The surface this nanobody covers is a patch of helices and neighboring loops, where hydrophobic side chains lie among charged ones. It belongs to a response regulator receiver domain-containing protein from Algoriphagus.

The target: MKIKLLIIDDDKVSLLIAEKFLIVSGIKKIVQEILIFNKPIDALKLLFAAEDNDEMCQLWILLDINMPKISGWDFLNRVESVDLKKDVKVIMLTSSISEEDKNRAASYNSVYGYISKPLDMDKCNEIKQIILNSENGI

The starting nanobody: QVQLVESGGGLVQAGGSLRLSCAASGSTSSILLMGWYRQAPGKQRDFLAVIDDDGDPRYADSVKGRFTISRDNAKNTAYLQMNSLKVEDTAVYYCAAQLLDEPSPNYWGQGTQVTVSS

Predicted complex (target, then binder):
Amino acid sequence: MKIKLLIIDDDKVSLLIAEKFLIVSGIKKIVQEILIFNKPIDALKLLFAAEDNDEMCQLWILLDINMPKISGWDFLNRVESVDLKKDVKVIMLTSSISEEDKNRAASYNSVYGYISKPLDMDKCNEIKQIILNSENGI
Amino acid sequence: QVQLVESGGGLVQAGGSLRLSCAASGSTSSILLMGWYRQAPGKQRDFLAVIDDDGDPRYADSVKGRFTISRDNAKNTAYLQMNSLKVEDTAVYYCAAQLLDEPSPNYWGQGTQVTVSS
């Protein structure tokens, strides 16, 4: 069972902070690879290329909402419409605290959590719990 | 709706080169990604290369260094330059496109045959 964690955020500082906190939290005991994407299109290219991937690969995505050109919503719409992988799961990681954004995110089948920036160790533990709980029955 | 038409396939000797073209028509204003796949008889479709609207490519490891993808946004056309062709490259080559605002995963062309003889 191989898990890859993708972190998608147009803010390079946010990416570095998230990666560092997640590594310190021990998330590498759960995920085999952490990939950071400053541009959502680069993550879409990876998904485009991965349609012939093996059945043991699971993708978890930490996804910001407010990004230029391709928003987190645009990204989610693509993830939900793509028949490449059935095992793509998303946790929103965003500065937005609005109830409208939380409710919108919850309407996506691929969304498993909504976590506000900035990360701290409690939020990193929450991310690990979401991933571990999803792995229980699979 | 988008239609994709591949061209440039044919018969070539091993070690030779071919250049494939994929022309997109229809509602092309939101094409984010254009890419190339191939399928040999009885095998699964293999990813080869993809290029975004900024011209930044990604390649399968099996073709890196031999194949080059490029894109002309004004013509909505993607190209695949294939060098140092091997008999194992014999397949039907398919163009694919992904749009931002479409629910479908990919638009596919009809394919063009590439045959590499020894």

Every structure here is modelled, and every effect on binding is predicted from those models rather than measured. Residues are numbered sequentially along each chain, not by an antibody scheme. All replacements are in the nanobody, whose binding loops are CDR1, CDR2 and CDR3.

## Round 1: Gln98

Glutamate in place of Gln98, in CDR3, is predicted to stabilize binding relative to the starting design. Glutamine rests against the target's Phe48. Glutamate, nearly the same shape, keeps that contact and adds packing and a salt bridge with the target's Arg78. The charge pairing likely explains the gain, and this becomes the running best.

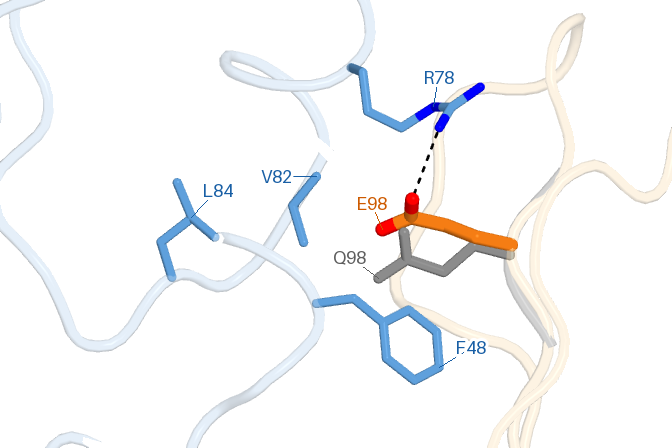
Glutamate (orange) in place of Gln98 (gray), with target residues Phe48, Arg78, Val82 and Leu84 in blue. Only one of the repeated predictions is pictured each time, with dashes for its possible hydrogen bonds; the text goes by what most predictions agree on, which may be fewer bonds.

## Round 2: Leu33, Asp52, Ala97 and Leu99

With isoleucine in place of Leu33, glutamate in place of Asp52, asparagine in place of Ala97 and valine in place of Leu99, the nanobody is predicted to perform far worse than the running best.

Leu33 in CDR1 nestles among the target's Ile41, Leu44, Lys45 and Phe48, and Asp52 in CDR2 forms a salt bridge with that lysine. The two CDR3 residues only graze the target. The variant has no reliable pose, so a disturbed fit at 33 or 52 is only a guess.

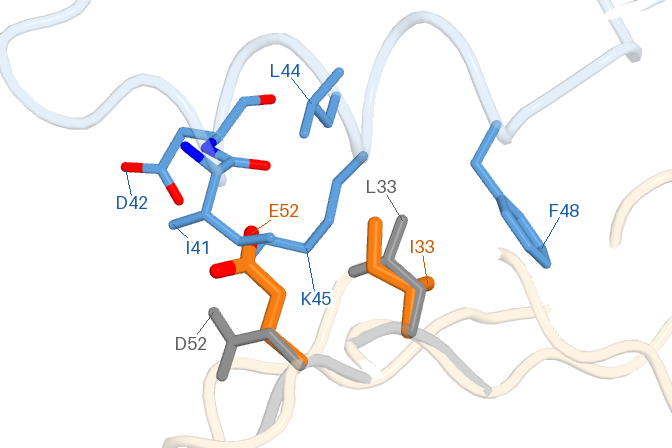
Isoleucine in place of Leu33 and glutamate in place of Asp52, overlaid on the earlier pose near target Ile41, Lys45 and Phe48.

## Round 3: Ala96, Ala97, Pro105 and Asn106

CDR3 takes aspartate in place of Ala96, tyrosine in place of Ala97, asparagine in place of Pro105 and glutamine in place of Asn106. The predicted effect is highly unfavorable.

Ala96 lies against the target's Phe48, while the others make only glancing contact. A charge beside that aromatic ring could be costly, but the variant cannot be placed with confidence and no replacement is isolated.

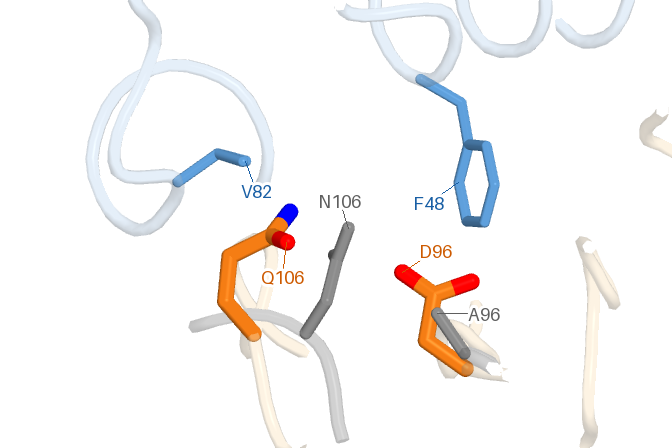
Glutamine in place of Asn106 and aspartate in place of Ala96, overlaid on the earlier pose with target Phe48 and Val82.

## Round 4: Val50, Glu98, Leu99 and Asn106

Methionine in place of Val50, proline in place of Glu98, glycine in place of Leu99 and lysine in place of Asn106 make predicted binding much weaker.

Val50 in CDR2 sits against the target's Lys45 and Phe48, where methionine may be too long, and proline cannot keep the salt bridge to target Arg78. Either could matter, though no dependable pose emerges.

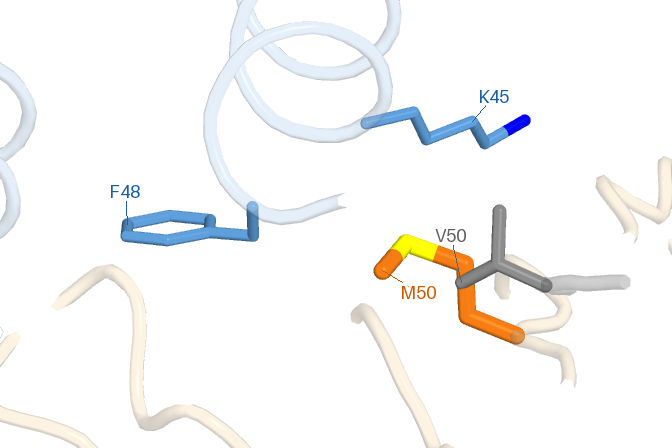
Methionine in place of Val50, with target Lys45 and Phe48.

## Round 5: Ser104

As far as predicted binding goes, asparagine in place of Ser104 is severely detrimental. This CDR3 serine hydrogen-bonds through its backbone to the target's Ser81. Asparagine could in principle do the same, yet the variant finds no convincing pose. The contacts do not explain so large a loss.

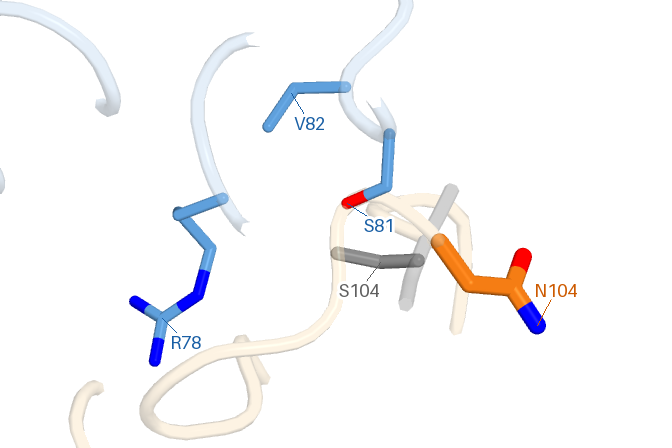
Asparagine in place of Ser104, overlaid on the earlier pose with target Arg78, Ser81 and Val82.

## Round 6: Arg58

Valine in place of Arg58, in CDR2, is predicted to destabilize binding. Arginine stretches across the target's Lys45 and Leu46, whereas valine reaches only Lys45. Elsewhere, the nanobody's Arg45 comes close to the target's like-charged Lys85. Lost packing and added repulsion may both contribute.

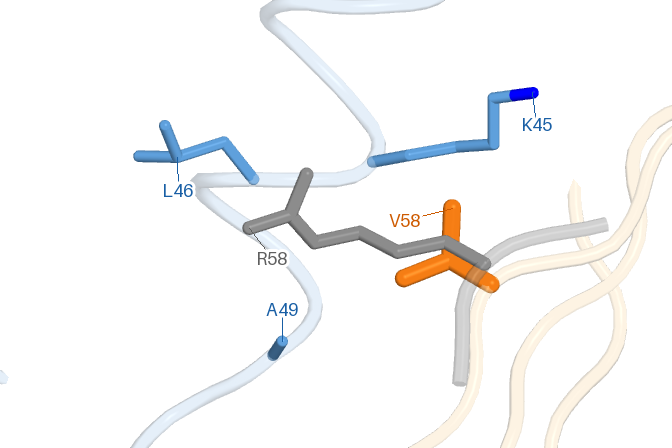
Valine in place of Arg58, with target Lys45, Leu46 and Ala49.

## Round 7: Leu32 and Arg58

A variant with arginine in place of Leu32 and aspartate in place of Arg58 is expected to fare far worse than the running best. Leu32 in CDR1 covers the target's Ile41 and Ile70, an oily spot that probably suits a charge poorly. Aspartate also lacks Arg58's reach. Without a trustworthy pose, the cause stays open.

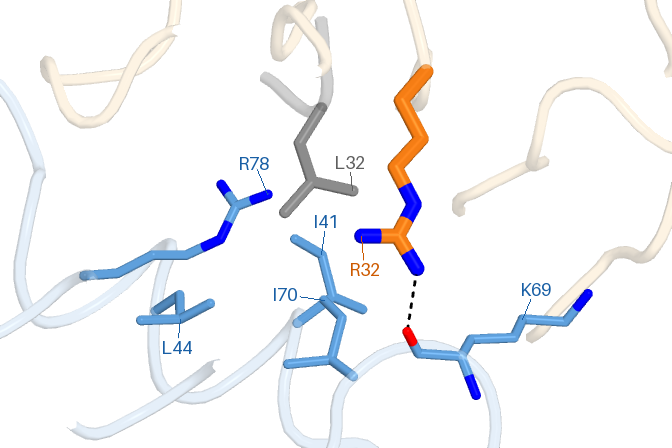
Arginine in place of Leu32, with target Ile41, Leu44, Lys69, Ile70 and Arg78.

## Round 8: Arg58 and Asn106

Leucine in place of Arg58 and glutamine in place of Asn106 have a favorable predicted effect, and both enter the running best.

Leucine, like valine before it, touches the target's Lys45 and gives up Leu46. In CDR3, where asparagine only skims the surface, the longer glutamine leans on target Phe48 and makes a backbone hydrogen bond to target Asp83. That hints at Gln106 as the source of the gain, but neither replacement is tested alone.

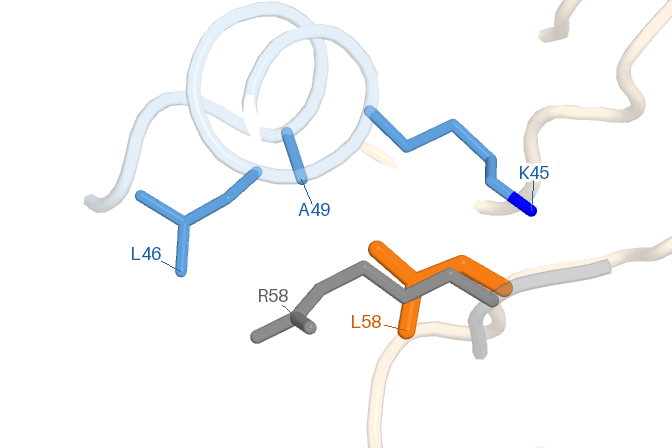
Leucine in place of Arg58, with target Lys45, Leu46 and Ala49.

## Round 9: Val50

Asparagine in place of Val50 makes modelled binding much weaker. Valine offers a nonpolar surface to the target's Phe48 and Lys45, while the variant has no credible pose. An amide here would probably shed water without finding hydrogen bonds to compensate.

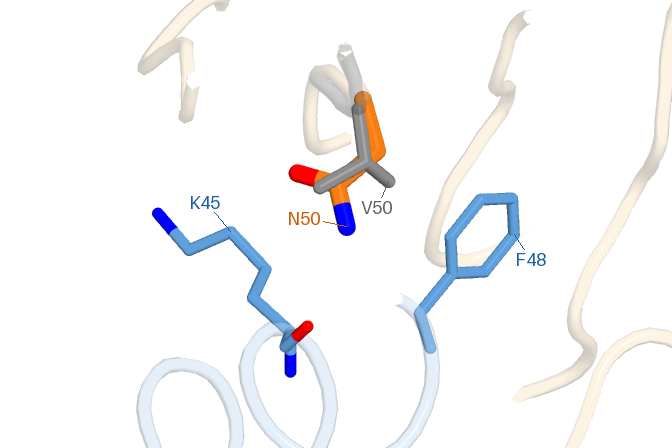
Asparagine in place of Val50, overlaid on the earlier pose with target Lys45 and Phe48.

## Round 10: Leu58 and Ser104

For predicted binding, glycine in place of Leu58 with arginine in place of Ser104 is strongly detrimental. Glycine gives up most of leucine's contact with target Lys45 and may loosen CDR2. Arginine, like serine in the running best, only brushes the target around Ser81, so it seems to offer little in return. Their shares of the loss cannot be separated.

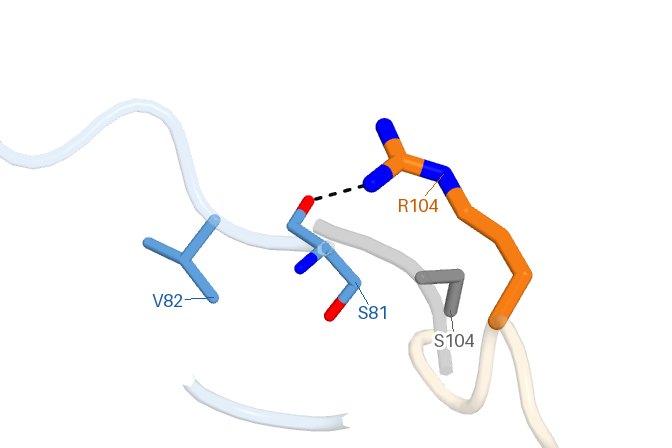
Arginine in place of Ser104, with target Ser81 and Val82.

## Round 11: Ser30, Asp54, Asp101 and Glu102

This round puts glycine in place of Ser30, glutamate in place of Asp54, asparagine in place of Asp101 and valine in place of Glu102. The set is predicted to stabilize binding, and all four carry forward.

In CDR2, Asp54 hardly reaches the target's Lys69, but the longer glutamate forms a salt bridge with it. In CDR3, Asp101 has no lasting contact, whereas asparagine hydrogen-bonds to target Asp74 and Asn77, plausibly because a neutral amide approaches an acid more easily. The nanobody's Pro105 also settles against target Arg78 and Ser81. Positions 30 and 102 make no steady contact before or after. The credit belongs to the set.

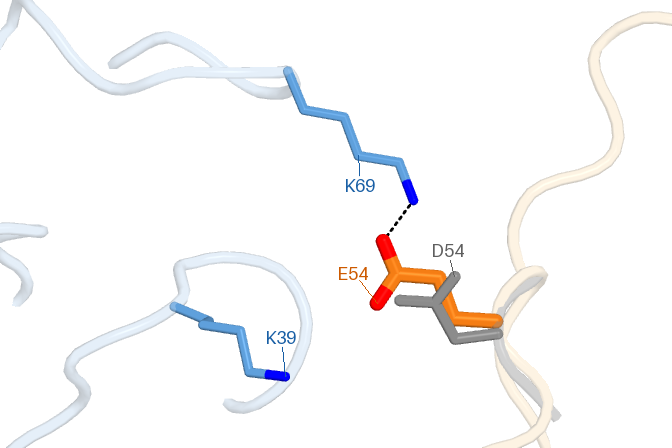
Glutamate in place of Asp54, with target Lys39 and Lys69.

## Round 12: Leu32 and Pro105

With valine in place of Leu32 and glycine in place of Pro105, the design is predicted to perform worse than the running best. Valine keeps the target's Ile41 but loses Ile70. Glycine gives up proline's packing against target Arg78, Ser81 and Asp83, and the hydrogen bonds from the nanobody's Asn101 vanish too. Shorter reach and a floppier CDR3 are both plausible causes.

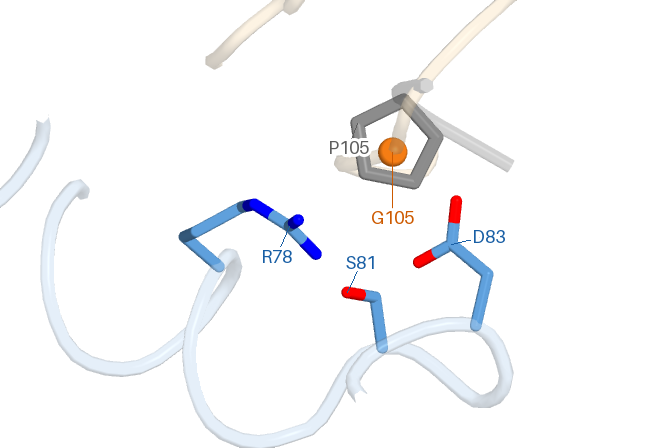
Glycine in place of Pro105, with target Arg78, Ser81 and Asp83.

## Round 13: Val50

Alanine in place of Val50 has an unfavorable computed effect on binding. It still meets the target's Phe48 but no longer reaches Lys45. Alongside the larger loss with asparagine, this suggests the position needs both nonpolar character and enough bulk.

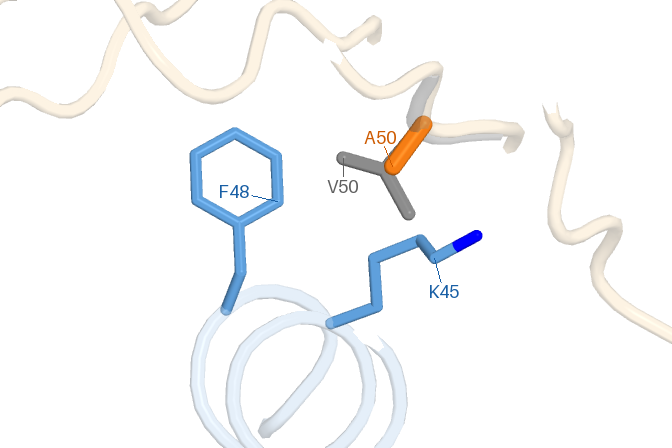
Alanine in place of Val50, with target Lys45 and Phe48.

## Round 14: Ala96 and Asn101

Glycine in place of both Ala96 and Asn101 makes predicted binding weaker. Without its methyl group, position 96 only grazes the target's Phe48. Without its amide, position 101 loses the hydrogen bonds to target Asp74 and Asn77. The nanobody's Pro105 also slips off target Asp83. Either replacement could be responsible.

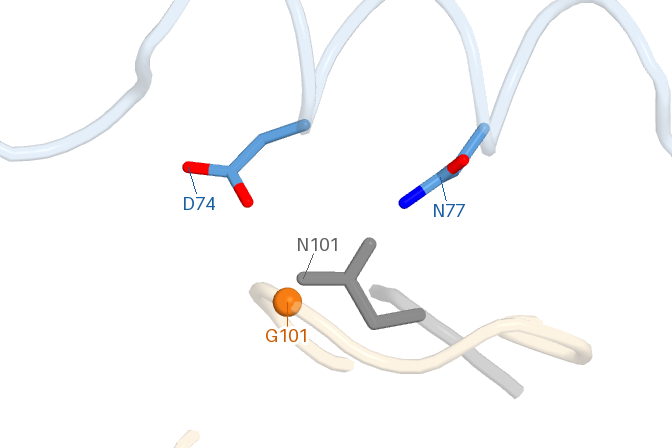
Glycine in place of Asn101, with target Asp74 and Asn77.

## Round 15: Leu100

As far as binding goes, aspartate in place of Leu100 is predicted to be detrimental. This CDR3 leucine lies against the target's Ile70 and Asp74, and aspartate is probably a poor match for both the hydrocarbon and the acid.

The loop's contacts shift: positions 99 and 100 make backbone hydrogen bonds to target Arg78, and Val102 meets target Asn77 and Arg78. In exchange, the nanobody loses Asn101's hydrogen bonds and Pro105's contact with that arginine.

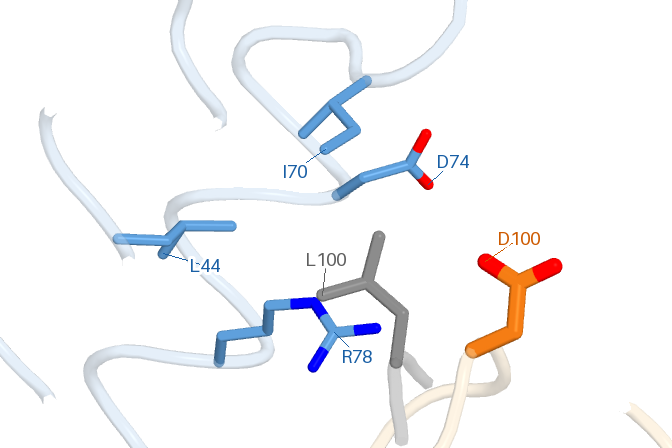
Aspartate in place of Leu100, with target Leu44, Ile70, Asp74 and Arg78.

## Round 16: Gly35

Tryptophan in place of Gly35, in CDR1, is predicted to destabilize binding greatly. Glycine scarcely meets the target, while tryptophan presses on its Phe48 and Ala49. However, the nanobody's Leu33 loses target Leu44 and Phe48, and Tyr37 loses its hydrogen bond to that phenylalanine's backbone. The large ring appears to wedge its neighbors away.

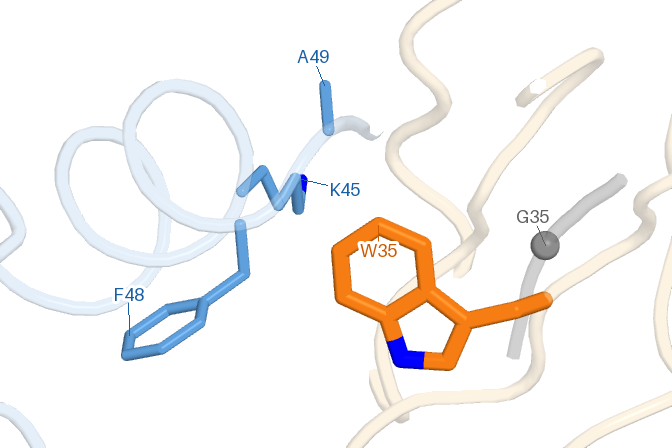
Tryptophan in place of Gly35, with target Lys45, Phe48 and Ala49.

## What this target wants

The overall best design comes from round 11 and is predicted to bind far better than the start. It carries Gly30, Glu54, Leu58, Glu98, Asn101, Val102 and Gln106, and its interface is modelled with confidence.

Its sequence: QVQLVESGGGLVQAGGSLRLSCAASGSTSGILLMGWYRQAPGKQRDFLAVIDDEGDPLYADSVKGRFTISRDNAKNTAYLQMNSLKVEDTAVYYCAAELLNVPSPQYWGQGTQVTVSS

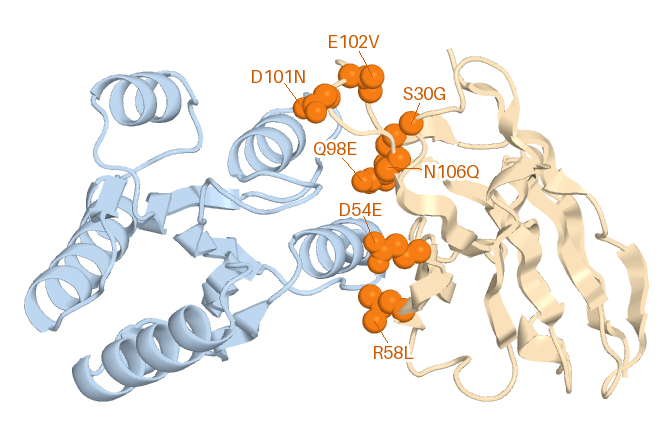
The final complex, with the target pale blue, the nanobody pale orange and side chains that differ from the start as orange spheres.

The predictions favor a closely fitted nonpolar center over the target's Ile41, Lys45, Phe48 and Ile70. The nanobody supplies it with Leu32, Leu33, Val50, Leu58, Ala96 and Leu100, helped by framework Tyr37 and Phe47, with tiny Gly35 leaving room.

Around that center, they favor acids facing the target's positive charges: Asp52 with Lys45, Asp53 and Glu54 with Lys69, Asp56 with Lys39, and Glu98 with Arg78. Near the target's acidic Asp74 and Asp83, the favored design uses neutral residues, with Asn101 and Gln106 making hydrogen bonds and the rigid Pro105 adding packing.

The predictions argue against bulk at nanobody position 35, a polar or undersized side chain at 50, an acid at 100 and asparagine at 104. Less certainly, since those replacements come in combinations, they also discourage a charge at 32 and trimming contact residues down to glycine.